An exposed protein strand poses an awkward chemical problem for a binder. Its backbone wants hydrogen bonds, while its side chains can put charges right beside greasy patches. This site, on a bacterial DUF177 domain-containing protein, offered such strands with a loop nearby, and the binder was a nanobody.

Target sequence: MRIPSAIAPEVRETILFRIEDDPNISEISAENELRLIELAGGADSQPKRLILKGRLKFEFSCECARCLKKIIQPIVTEFESLIDLNAGTIEAKDIEAPPEEGLFKMKSSDEIDLYEELRQRVYLSIPHIIYCRSDCKGLCFICGCDLNVSECGCSRDEKDGQFSVLKKLLHDD

Starting nanobody: QVQLQESGGGLVQPGGSLRLSCAASGSISLIEIQGWYRQPPGKQREWVATINIFDRTNYADSVKGRFAISRDNAKNTVYLQMNDLKPEDTAVYYCNAEMRSRDSWGQGTQVTVSS

A model of the two together, with the target as the first chain:
């Protein structure tokens, strides 16, 4: 991605990429905007600080947290990152990021490679818990049937009775 | 904010067809999933069909093979083509747009299937 300058202080580019070692993540579309916010002092006016604004679009293959059905979750998210070219670090806005060197690298004097920053943002965007639908009823804890498509023959009392009998046996033993 | 406007409902005979439309406006760039739900008389709202930003579609078993969801990105409009309509398809149909933090819903459009 080309770095902004005093003459062209905003650069926009859509990057299509894959995370090679994760088959659960589709090709990612990253719609990026780099904006110049600070120049280094002196006559050469080199870029010092940039803001990266991005929008990520991809699919994540996972299992529903309630019924364990295999699902493909679409993800659309936006982020902002501060890039300090002199320090060689990126600071994430609105989320805590480790103060790590090397979330970017220069391809040339005027091109930046954001792969590691974008990869980190992809993983940060994936919810910890995903349901196939918001009203998923899940599985019966006795027989494991999918309560979204049927009612099992298990009753609340039968389920409690089986568990109670087991508890009594463990207590006496 | 996303605003949704349904249209295309009406009265139809069994075996007939209707096409519902849902036009989206506002902050539509954050939409992950769009879909259709319906509320039959005296019953709870139930899911019918969804389409995601990559055009993957899913259908409730009761409508598979009869209903088709599609999207026209140039018009920001999602369609539900309903064929071989049955009396049990009678309901208020709502369109829905899912975003990361919330859903948006339309006002609903009535579909009545009777002889």
């Amino acid at each position: 991605m080309r770095i902004p300058s005093a003459i062209a202080p905003e650069v926009r580019e859509t990057i299509l990429f894959r995370i090679e070692d994760d088959p659960n993540i589709s090709e990612i579309s990253a719609e990026n905007e780099l904006r110049l916010i600070e120049l280094a002092g002196g006559a050469d006016s080199q870029p010092k600080r940039l803001i990266l604004k991005g929008r990520l679009k991809f699919e994540f293959s996972c299992e529903c947290a309630r019924c364990l059905k295999k699902i493909i979750q679409p993800i659309v998210t936006e982020f902002e990152s501060l890039i300090d070219l002199n320090a060689g670090t990126i600071e994430a806005k609105d989320i805590e990021a480790p103060p790590e060197e090397g979330l970017f690298k220069m391809k040339s004097s005027d091109e930046i490679d954001l792969y590691e920053e974008l990869r980190q943002r992809v993983y940060l965007s994936i919810p910890h818990i995903i349901y196939c639908r918001s009203d998923c009823k899940g599985l019966c804890f006795i027989c494991g049937c999918d309560l979204n498509v049927s009612e099992c023959g298990c009753s609340r009392d039968e389920k409690d009775g089986q568990f109670s009998v087991l508890k009594k046996l463990l207590h006496d033993d | 904010q996303v605003q949704l406007q349904e249209s295309g409902g009406g009265l139809v005979q069994p075996g007939g067809s209707l096409r519902l439309s849902c036009a989206a406006s506002g902050s539509i760039s954050l939409i992950e999933i769009q879909g259709w739900y319906r509320q039959p008389p005296g019953k709870q709202r139930e899911w019918v069909a969804t389409i995601n930003i990559f055009d993957r579609t899913n259908y409730a078993d009761s409508v598979k093979g009869r209903f088709a969801i599609s999207r026209d990105n140039a018009k920001n409009t999602v369609y539900l083509q309903m064929n071989d309509l049955k009396p049990e398809d009678t309901a208020v149909y709502y369109c829905n747009a899912e975003m990361r933090s919330r859903d948006s819903w339309g006002q609903g459009t009535q579909v009545t299937v009777s002889s």

Every structure and outcome here was computed, and no affinity was measured. Residues are numbered sequentially along each chain, without an antibody numbering scheme.

In the starting model, the nanobody's first binding loop, CDR1, lay along the target's Pro74 to Glu78. CDR2 covered the target's Lys57 to Glu59, and CDR3 touched its Ser125. Each mutant was built from the running best and compared with it.

The first mutant put proline in place of Leu30, valine in place of Ile31, glycine in place of Asn52 and leucine in place of Ile53. Applied to the starting design, these substitutions strongly disfavored predicted binding. No reliable pose emerged. Leu30 had rested on the target's Glu78, Asn52 had hydrogen-bonded to its Glu59, and Ile53 had covered its Lys57 and Val76. Proline and glycine may also have disturbed the loops' shapes.

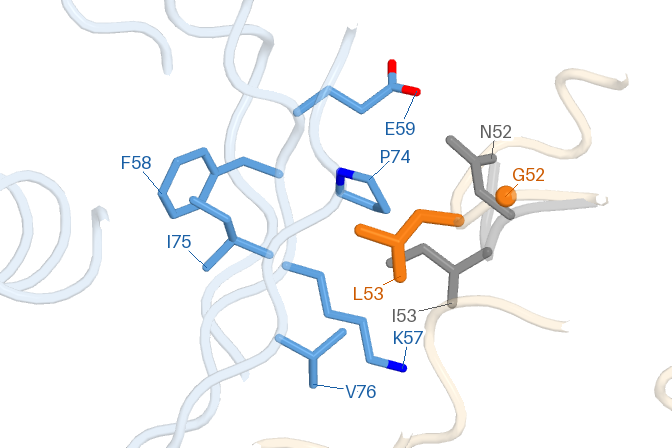
Substitutions at binder positions 52 and 53 near the target's Glu59 and Pro74, with old side chains gray, new ones orange and target residues blue. Throughout, dashed lines are the polar contacts of just the one model drawn; only those that persist from model to model count as bonds in the text.

Next came methionine in place of Phe54, in CDR2. Predicted binding of the target improved. The flexible methionine covered the target's Lys57, Phe58 and Glu59, as the ring had. Elsewhere, the binder's Ser29 gained a backbone hydrogen bond to the target's Arg55, and Arg100 shifted its packing from the target's Ser125 to Pro127, so a small resettling may explain the gain. This became the running best.

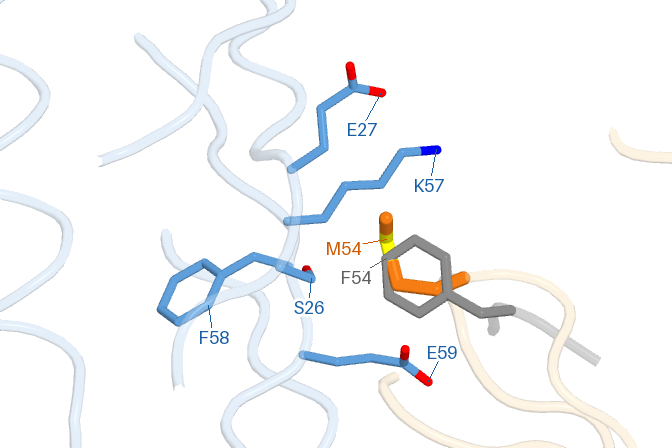
Methionine in place of Phe54, beside the target's Lys57, Phe58 and Glu59.

Another mutant had threonine in place of Ile28, serine in place of both Leu30 and Asn52, and phenylalanine in place of Met54. As a result, much predicted affinity was lost. The model could not settle on a complex. Phenylalanine had already fitted at 54 and Ile28 had made no lasting contact, so suspicion fell on the serines, one of which removed leucine's cover of the target's Thr77 and Glu78.

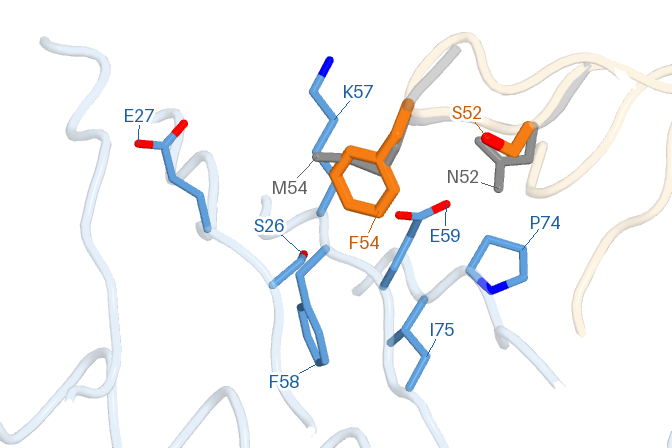
Phenylalanine at binder position 54 and serine at 52, near the target's Phe58, Glu59 and Pro74.

Threonine in place of Glu32, leucine in place of Ile33, phenylalanine in place of Asn52 and glutamine in place of Arg100 probably impaired binding severely. The prediction gave no dependable pose. Glu32 had lain along the target's Pro74 to Val76, hydrogen-bonding to the Val76 backbone, and threonine may have been too short for that job. The other substitutions also disturbed contacts, so the blame could not be assigned.

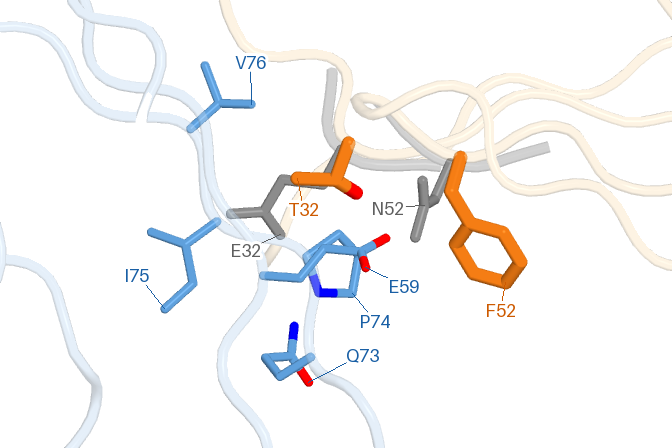
Threonine at binder position 32 and phenylalanine at 52, around the target's Pro74 to Val76.

Threonine in place of Ser29, tyrosine in place of Glu32, lysine in place of Met54 and leucine in place of Arg100, applied to the running best, strongly disfavored modelled binding. The nanobody's placement became uncertain. Tyrosine removed the carboxylate suited to accepting a backbone hydrogen bond, while lysine brought a positive charge near the target's Lys57. Either could have hurt.

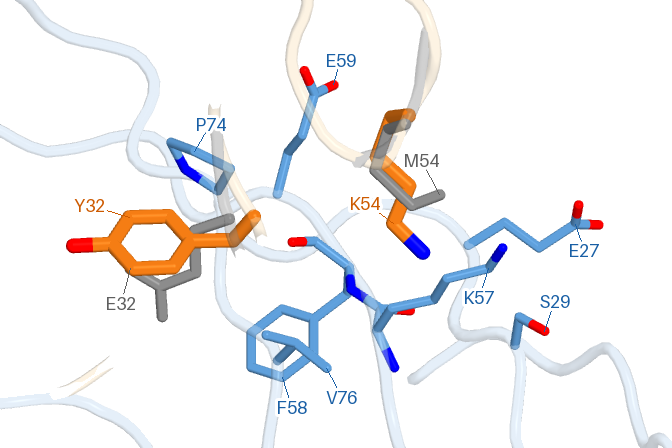
Tyrosine at binder position 32 and lysine at 54, with the target's Lys57, Glu59 and Val76.

With leucine in place of Arg56, in CDR2, predicted binding deteriorated sharply. No convincing complex remained. The arginine had formed a salt bridge with the target's Glu59 and leaned on its Ile72. Leucine could offer a greasy surface but no charge, which suggests that the ion pair mattered.

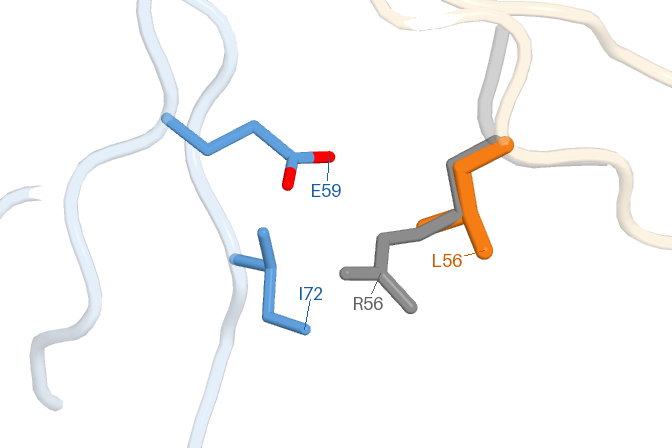
Leucine in place of Arg56, near the target's Glu59 and Ile72.

The next mutant carried phenylalanine in place of Leu30, leucine in place of Ile31, lysine in place of Asn52 and tryptophan in place of Arg56. The result was a large loss of computed affinity. The pose was unresolved. The binder's Arg56 salt bridge was gone, and lysine at 52, though near the target's Glu59, apparently could not rescue the combination.

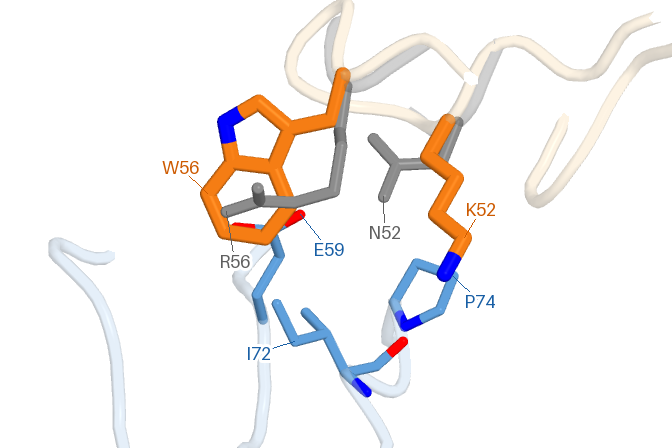
Tryptophan at binder position 56 and lysine at 52, with the target's Glu59, Ile72 and Pro74.

Tryptophan in place of Leu30, in CDR1, probably impaired binding greatly. The model found no trustworthy arrangement. Leucine had nestled against the target's Thr77 and Glu78, and the broad, rigid indole may simply not have fitted there.

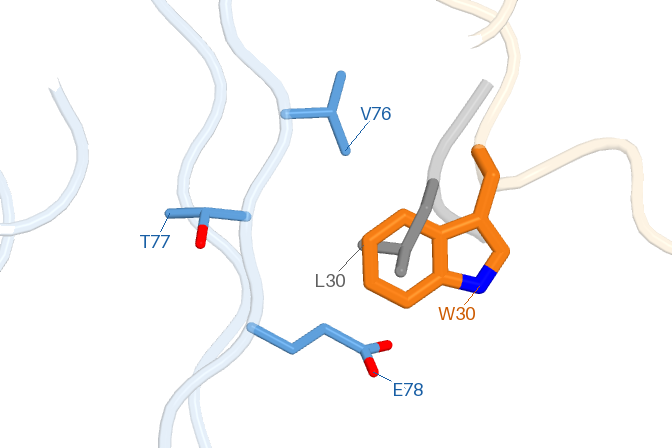
Tryptophan in place of Leu30, beside the target's Val76, Thr77 and Glu78.

Isoleucine in place of Leu30, aspartate in place of Glu32, leucine in place of Asn52 and histidine in place of Arg56 together weighed heavily against predicted binding. No clear pose survived. Aspartate kept glutamate's charge but shortened its reach toward the target's Val76, and histidine, short and mostly neutral, was an unlikely partner for the target's Glu59.

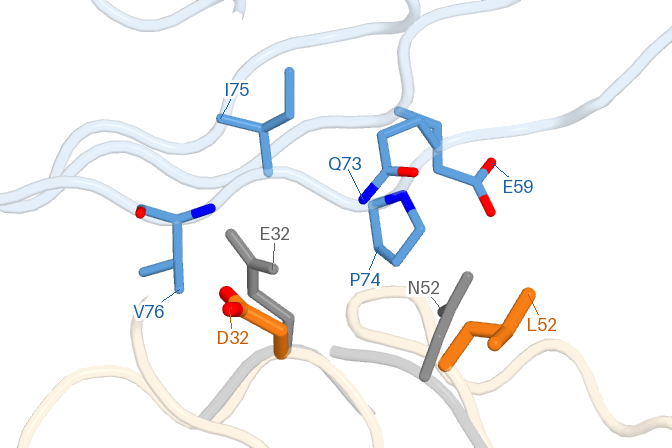
Aspartate at binder position 32 and leucine at 52, near the target's Glu59, Pro74 and Val76.

Then came valine in place of Ile53, arginine in place of Glu98 and glutamine in place of Ser101. Modelled binding improved. Valine kept contact with the target's Lys57 and also met its Val76, but the bigger change was in CDR3, where neither old residue had held the target. Arg98 now hydrogen-bonded to the backbone of the target's Tyr131 and Cys132 and lay against its Arg133. Gln101 also bonded to the Tyr131 backbone, and the binder's Asp103 reached the target's Ser134, while Arg100 let go.

Long polar side chains suit an exposed loop backbone, and they plausibly drove the gain, though none was tested alone. This became the running best.

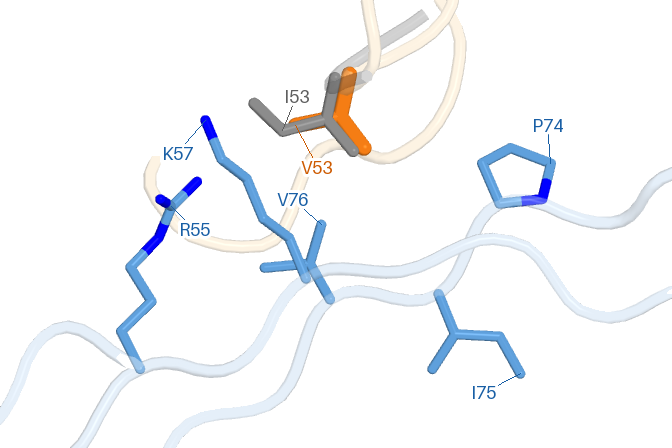
Valine in place of Ile53, near the target's Lys57 and Val76.

As a result of alanine in place of both Ser29 and Leu30, and leucine in place of Ile31, predicted affinity was lost. The complex still formed. Ala29 kept the backbone bond to the target's Arg55 but lacked serine's hydroxyl to bond with its Glu78. Ala30 only grazed the target's Val76, where leucine had spanned Val76 to Glu78, and position 31 stayed marginal. A new bond from Glu32 to the target's Gln73 evidently did not compensate.

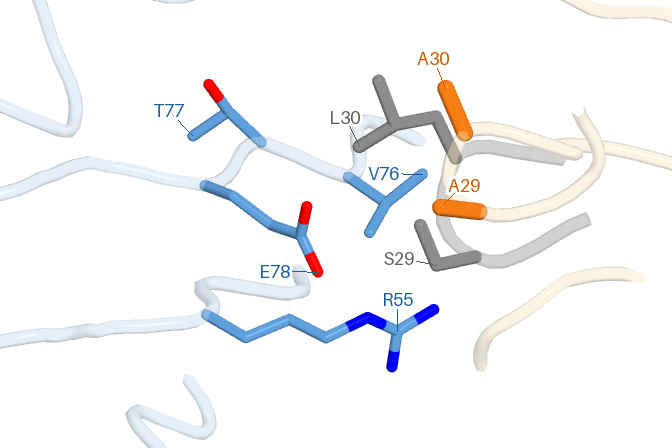
Alanines at binder positions 29 and 30, with the target's Arg55 and Val76 to Glu78.

Aspartate in place of Met54, asparagine in place of Arg56 and glutamate in place of Arg98 probably did major damage to binding. The model lost its defined pose. The substitutions put an acid near the target's Glu59, removed that residue's salt-bridge partner and withdrew a hydrogen-bond donor from the target's loop.

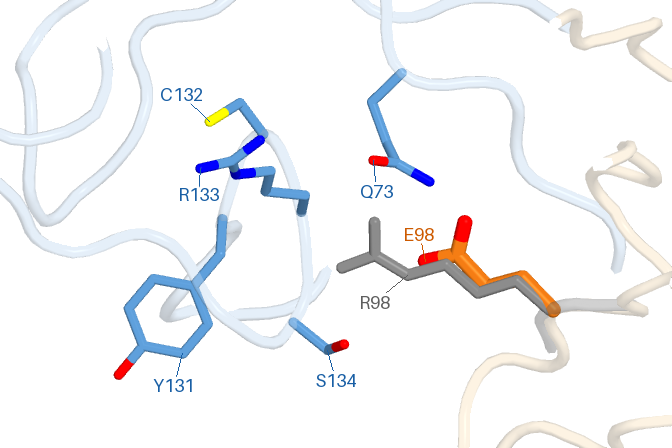
Glutamate in place of Arg98, near the target's Tyr131 to Ser134.

Applied to the running best, threonine in place of Leu30 and leucine in place of both Arg98 and Gln101 strongly disfavored predicted binding. No placement was credible. Leucine side chains cannot hydrogen-bond to the target's Tyr131 backbone, and threonine probably covered less of the strand than Leu30 had.

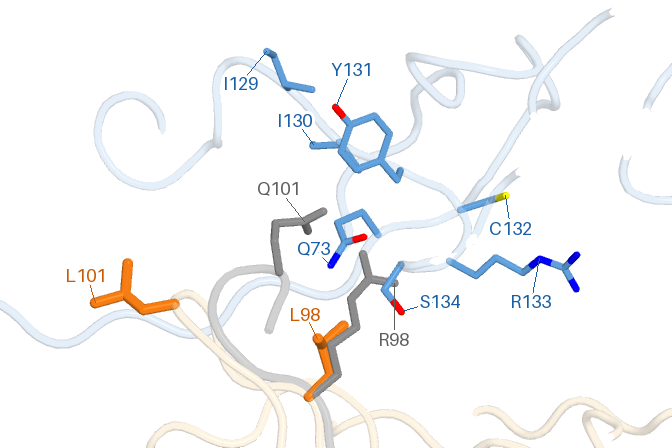
Leucines at binder positions 98 and 101, beside the target's Ile130 to Arg133.

With arginine in place of Ser29, computed binding deteriorated greatly. The pose became unreliable. Serine had bonded to the target's Glu78 and, through the backbone, to its Arg55. Arginine might have paired with the former or been repelled by the latter, so the contacts did not settle the cause.

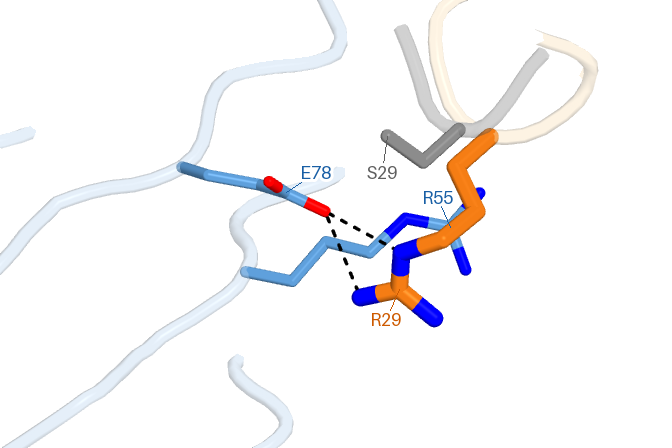
Arginine in place of Ser29, with the target's Arg55 and Glu78.

Another mutant combined arginine in place of Ser29, threonine in place of Asn52, phenylalanine in place of Met54 and glycine in place of Arg100. As a result, predicted affinity was gained. Arg29 formed salt bridges with the target's Glu31 and Glu78, despite lying close to its Arg55. Thr52 gave up the hydrogen bond to the target's Glu59 but stayed on Pro74, which Phe54 now also reached. Position 100 remained out of contact.

The binder's framework joined in, with Tyr37 bonding to the target's Ser134 and Trp47 resting on its Arg133, although Arg98 lost its bond to Cys132 and Asp103 its bond to Ser134. Since Arg29 alone had fared badly, its companions presumably allowed a fit that accommodated it. This mutant was carried forward.

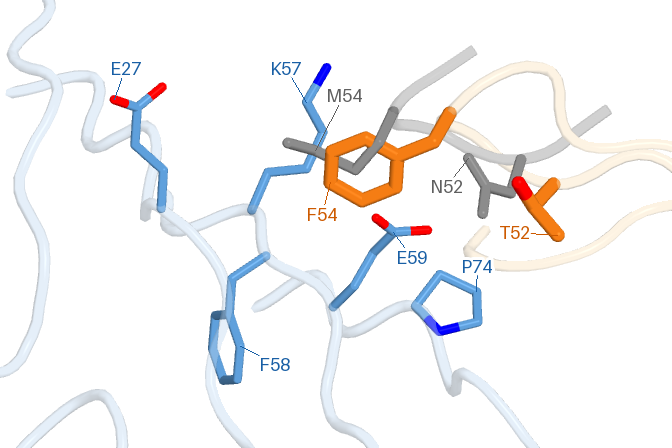
Phenylalanine at binder position 54 and threonine at 52, near the target's Lys57 to Glu59 and Pro74.

That design was the best overall, with a confidently modelled interface and predicted binding far better than at the start.

Final nanobody: QVQLQESGGGLVQPGGSLRLSCAASGSIRLIEIQGWYRQPPGKQREWVATITVFDRTNYADSVKGRFAISRDNAKNTVYLQMNDLKPEDTAVYYCNARMGQRDSWGQGTQVTVSS

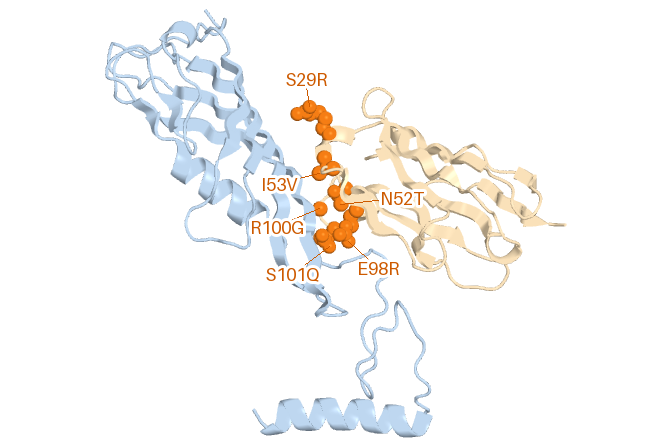
The final complex, with the target pale blue, the binder pale orange and side chains that differ from the start as orange spheres.

For this target, the predictions favored a binder that gripped both the strands and the loop. On the strands, that meant leucine at 30 against the target's Thr77 and Glu78, glutamate at 32 for its Val76 backbone, and arginine at 56 for its Glu59. Compact polar residues at 52 (asparagine or threonine) and hydrophobic ones at 33, 53 and 54 covered the target's Pro74 and Lys57 to Glu59. On the loop, the favored designs used arginine at 98 and glutamine at 101 to bond with the target's Tyr131 backbone.

The clearest things to avoid were tryptophan at 30, leucine at 56 and arginine at 29 without its companion substitutions. Replacing Glu32, placing a charge at 54 and making 98 and 101 greasy also looked unfavorable, though these were only tested in combinations.